Student: A phenylalanine on one of the target's helices sits among several nonpolar side chains of a 67-residue minibinder. The target is a winged helix-turn-helix domain-containing protein from Chitinophaga.

Target sequence: MQQLTFDLTSPSPINAAKFTRQNRLIYQHLACGLTINVFQAISRYQIYHLHSRLSDIRNKHGVLVYDRMIRVKDSSGNMVSCKEYSLKEF

Starting binder: GEVEVDIDAALRYFAENVLRGGIIPDPDILANPDALDAYFRDYFRDNGASADPAVIRYLVRLVRERS

How do we judge replacements in the binder?

Tutor: Each mutant is compared with the parent, the best design so far. All structures and outcomes come from computer predictions of the interface, not from measurements. That phenylalanine is target Phe39, and binder Val5, Ile7, Ala10 and Phe44 surround it.

Student: What happens with p.Asn47Met in helix 3 and p.Asp52Val in the following loop?

Tutor: Predicted affinity falls sharply, and the mutant cannot be placed reliably. In the parent, Asn47 hydrogen-bonds to the backbone of target Leu50 and His51, and Asp52 to that of target Met79. Nonpolar side chains would give up those bonds, though either replacement could be responsible.

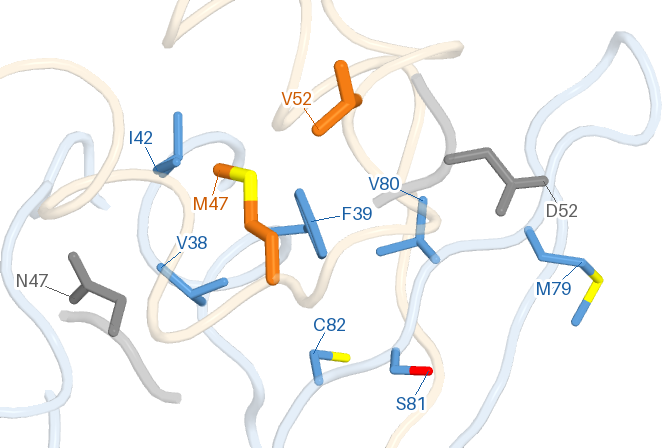
Replacements p.Asn47Met and p.Asp52Val are overlaid on the parent's pose, with old side chains gray, new ones orange, and target residues, including Val38 and Met79, blue. Dashes in these pictures mark polar contacts in a single prediction; the text follows the consensus of the predictions, so the two can differ.

Student: And p.Ala54His, in helix 4?

Tutor: It is predicted to bind worse. Alanine and histidine both merely graze target Asn78, so the contacts do not explain the loss.

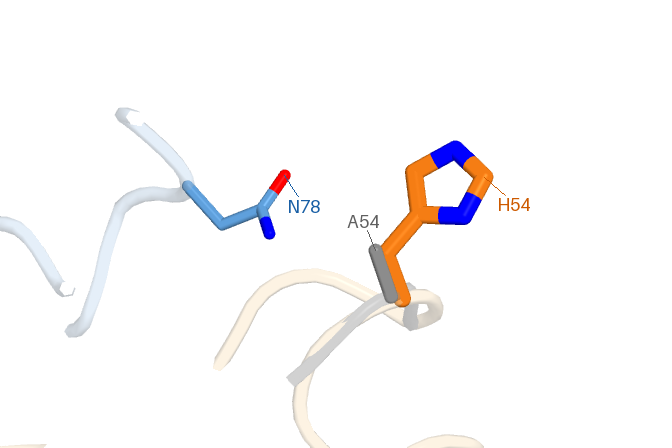
Replacement p.Ala54His is shown beside target Asn78.

Student: What about p.Ala10Asp in helix 1, with p.Asn47Ser?

Tutor: Predicted affinity falls a long way, with no trustworthy pose. Binder Ala10 rests against target Phe39 and Ile42, a greasy setting that probably disfavors a charge. Serine may also be too short to reach the target backbone as asparagine does.

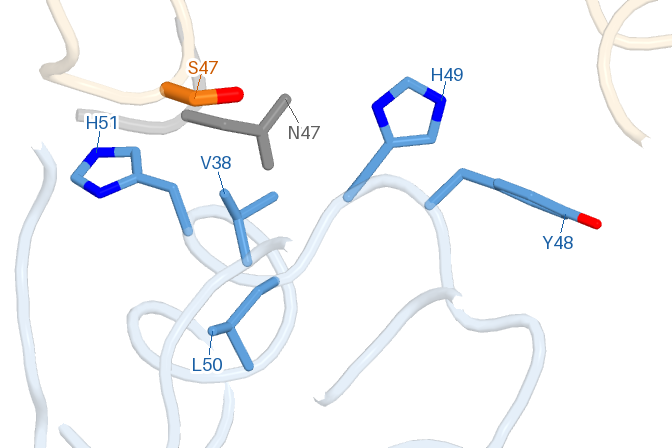
Replacement p.Asn47Ser appears with target Val38, Leu50 and His51.

Student: How does p.Asn17Gly in helix 1 fare with the loop replacement p.Ala51Pro?

Tutor: This mutant is predicted to bind better and becomes the parent. Glycine gives up a hydrogen bond to target Tyr48, while proline keeps alanine's contact with target Val80. Binder Phe14 now meets target Ile42, and binder Ala49 meets target Phe39. Proline may steady the loop, or glycine may let the helix settle closer.

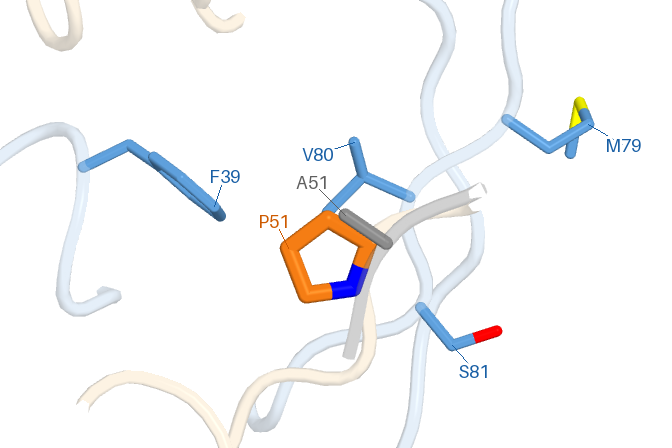
Replacement p.Ala51Pro is drawn with target Phe39 and Val80.

Student: Suppose we combine p.Asp46Gln in helix 3 with p.Asp52Lys?

Tutor: Predicted affinity falls steeply. Position 46 hardly reaches target His51 either way, but Lys52 loses aspartate's hydrogen bonds to target Met79, including the pairing between backbones. Loosening that strand contact plausibly outweighs a new salt bridge from binder Glu2 to target Lys73.

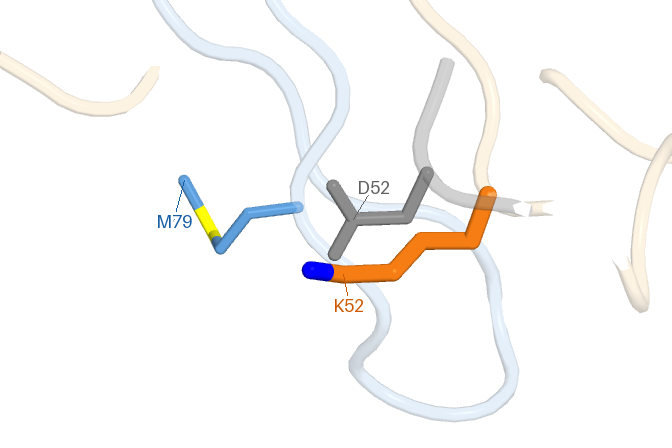
Replacement p.Asp52Lys is shown near target Met79.

Student: And p.Ser50Ile with p.Asp52Met, in the same loop?

Tutor: Predicted affinity is essentially unchanged, so the parent stays. Both positions keep their backbone bonds, to target Ser81 and Met79 respectively. Met52 loses the side-chain hydrogen bond but adds contact with target Asn78, suggesting that an acid is dispensable while the backbones stay paired.

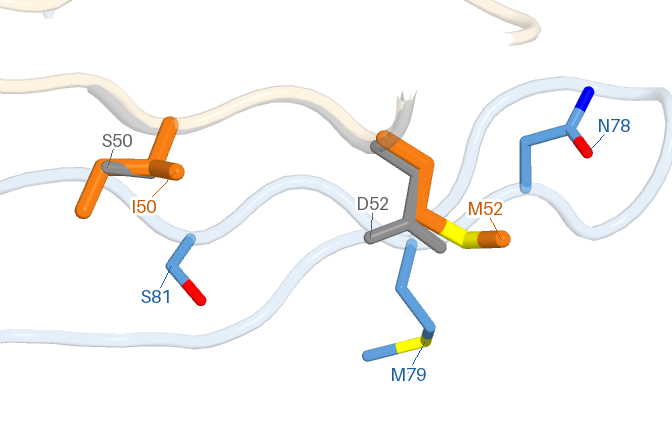
Replacements p.Ser50Ile and p.Asp52Met appear with target Asn78, Met79 and Ser81.

Student: What does p.Ala9Glu do in helix 1?

Tutor: Predicted affinity rises, and the replacement is carried forward. The longer side chain lies against target Ser43, which alanine scarcely reaches. Binder Asp8 also stops crowding the like charge of target Asp74, so better packing and less repulsion may both contribute.

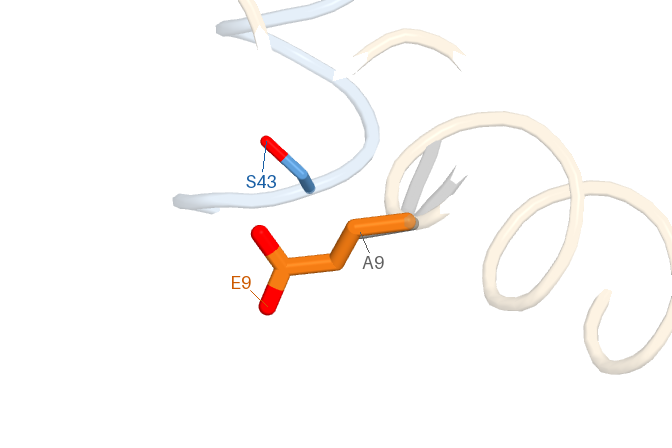
Replacement p.Ala9Glu is drawn beside target Ser43.

Student: How about p.Tyr13Phe in helix 1 and p.Ala49Gln in the loop?

Tutor: The pair is predicted to bind far worse, and its placement is uncertain. The parent's Tyr13 touches target Ser43 and Gln46, polar neighbors that may suit its hydroxyl. Binder Ala49 fits against target Phe39 and Cys82, where glutamine could be too bulky.

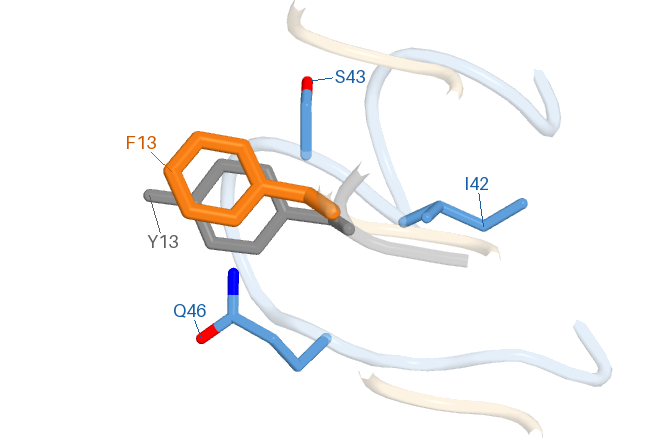
Replacement p.Tyr13Phe is overlaid on the parent's pose near target Ile42, Ser43 and Gln46.

Student: What of p.Ile7Leu, also in helix 1?

Tutor: There is a large fall in predicted affinity. Leucine keeps the contacts with target Phe39, Val72 and Asp74 and adds target Lys73 and Val80. However, binder Asp8 and Glu9 lose their packing against target Ser75 and Ser43, and Asp8 again approaches target Asp74. The different branching may nudge the helix out of position.

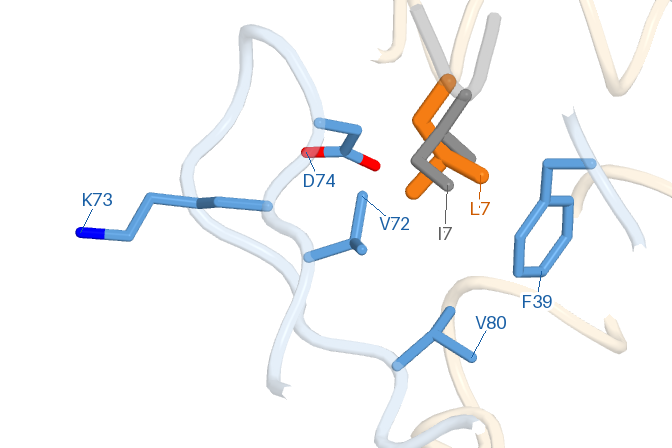
Replacement p.Ile7Leu appears among target Phe39, Val72, Lys73, Asp74 and Val80.

Student: And the loop replacements p.Gly48Glu and p.Asp52Glu?

Tutor: Together they raise predicted affinity, giving a new parent. Glu48 trades glycine's backbone bond with target Lys83 for a salt bridge to it, and hydrogen-bonds to target His51. Glu52 keeps the bonds to target Met79 and reaches target Asn78. The charge pairing is an attractive explanation, but neither replacement is tested alone.

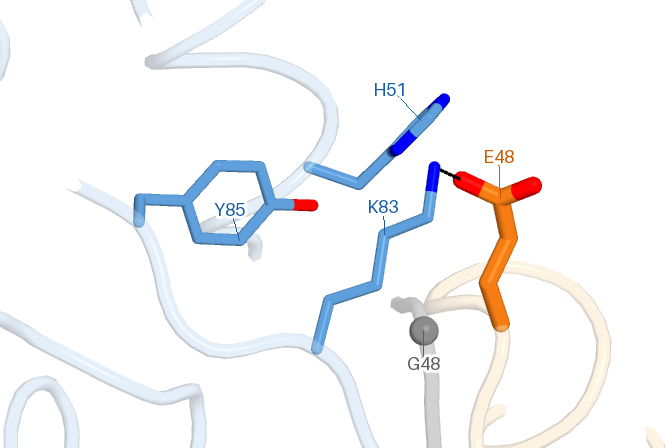
Replacement p.Gly48Glu is shown with target His51, Lys83 and Tyr85.

Student: What follows from p.Ile7Val with p.Ala10Tyr?

Tutor: Binding is predicted to be much worse, and no dependable pose emerges. Both positions contact target Phe39 in the parent. Valine may leave a gap there, while tyrosine probably overfills alanine's space.

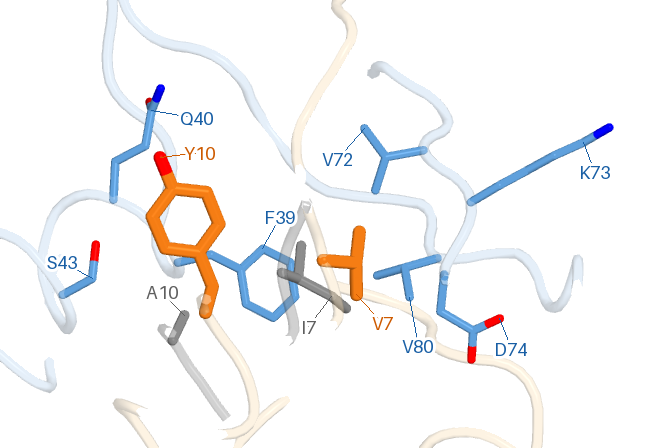
Replacements p.Ile7Val and p.Ala10Tyr appear near target Phe39, Ser43 and Val72.

Student: And p.Gly17Leu?

Tutor: Predicted affinity falls. Leucine leans on target Tyr48, which glycine only brushes, but binder Tyr13 loses contact with target Gln46. Bulk here may disturb the neighboring helical turn.

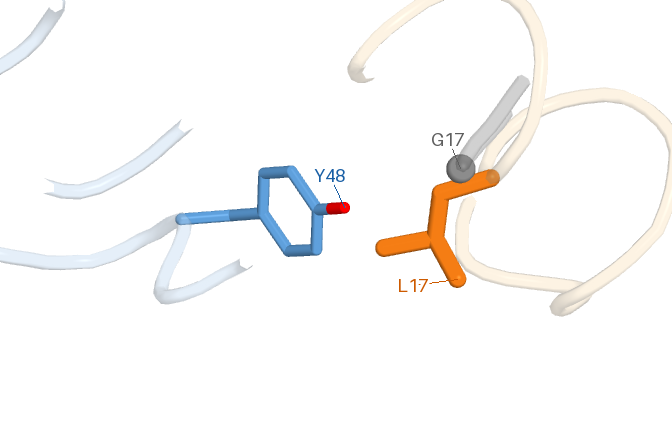
Replacement p.Gly17Leu is drawn beside target Tyr48.

Student: How do p.Glu48Asp and p.Pro51Phe fare?

Tutor: They are predicted to bind far worse. Asp48 keeps the salt bridge to target Lys83 and adds a hydrogen bond to target Tyr85, while Phe51 adds contact with target Phe39. Binder Val55 does lose target Val80, but the contacts explain so large a fall poorly. Losing proline's rigidity might matter.

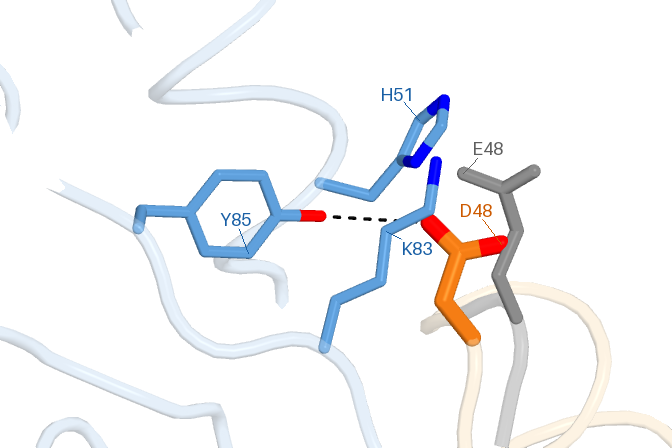
Replacement p.Glu48Asp appears with target His51, Lys83 and Tyr85.

Student: What if p.Ile7Leu comes with p.Phe14Leu, further along helix 1?

Tutor: Predicted affinity rises, and both enter the parent. Each leucine keeps its predecessor's partners, which for Leu14 are target Ile42 and Tyr48. Binder Asn47 gains hydrogen bonds to the backbone of target Tyr48 and Leu50. A smaller residue 14 may help accommodate Leu7, but the parent has also acquired Glu48 and Glu52 since p.Ile7Leu alone, so the cause is unsettled.

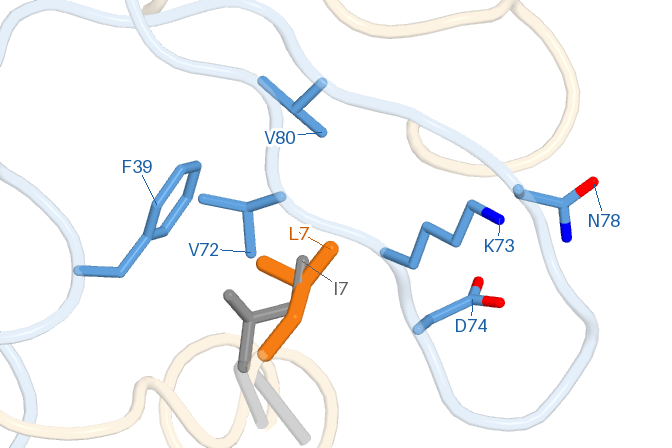
Replacement p.Ile7Leu is shown among target Phe39, Val72, Lys73 and Asp74.

Student: And p.Val5Tyr, in the loop before helix 1, with p.Leu7His?

Tutor: Predicted affinity falls greatly. Tyr5 adds contact with target Phe39 and His7 keeps leucine's partners, while binder Asp8 loses its packing against target Ser75. Polar histidine may suit target Phe39 and Val72 poorly, or tyrosine may crowd them.

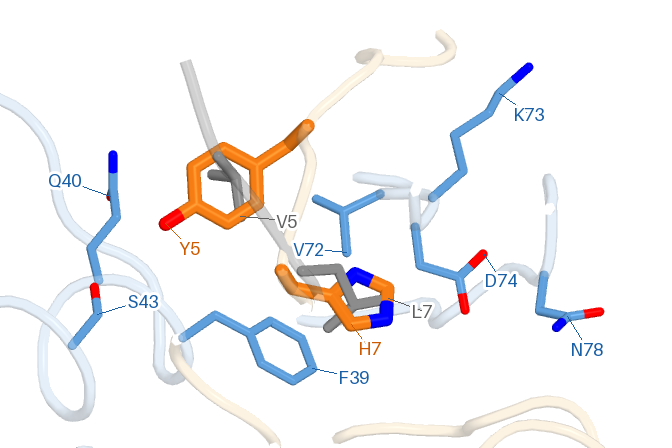
Replacements p.Val5Tyr and p.Leu7His appear near target Phe39, Gln40 and Val72.

Student: What about p.Phe44Tyr in helix 3?

Tutor: It is predicted to bind far worse, with no convincing placement. The parent's Phe44 lies against target Phe39. Tyrosine adds only a hydroxyl, which presumably lacks room or a hydrogen-bonding partner there.

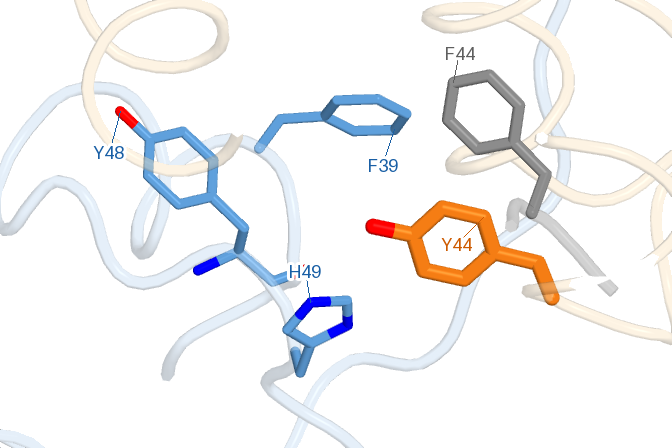
Replacement p.Phe44Tyr is overlaid on the parent's pose near target Phe39, Tyr48 and His49.

Student: Which design comes out best?

Tutor: The one carrying p.Ile7Leu, p.Ala9Glu, p.Phe14Leu, p.Asn17Gly, p.Gly48Glu, p.Ala51Pro and p.Asp52Glu. It is predicted to bind far better than the starting binder, with a confidently modelled interface.

Its sequence: GEVEVDLDEALRYLAEGVLRGGIIPDPDILANPDALDAYFRDYFRDNEASPEPAVIRYLVRLVRERS

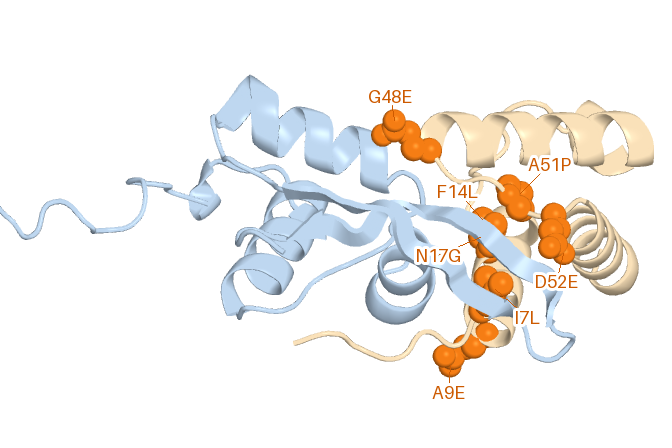
The whole complex shows the target in pale blue and the binder in pale orange, with side chains that differ from the start as orange spheres.

Student: So what does this target want from a binder?

Tutor: The predictions favor a snug nonpolar surround for target Phe39: an aliphatic side chain at binder position 7, with the preferred branching dependent on context, small Ala10, and Phe44 without a hydroxyl. Along binder helix 1, they favor Glu9 and Tyr13 against target Ser43, Leu14 against target Ile42 and Tyr48, and little bulk at 17.

They also favor binder Asn47 bonding to the target backbone, and binder Glu48 facing target His51 and Lys83. The binder's loop does best with Ala49 and Pro51, and with positions 50 and 52 paired to the backbone of target Ser81 and Met79. Several of these preferences rest on double replacements and remain tentative. The predictions argue against polar or oversized groups around target Phe39, against loosening the strand pairing, and against assuming that an added contact is an improvement.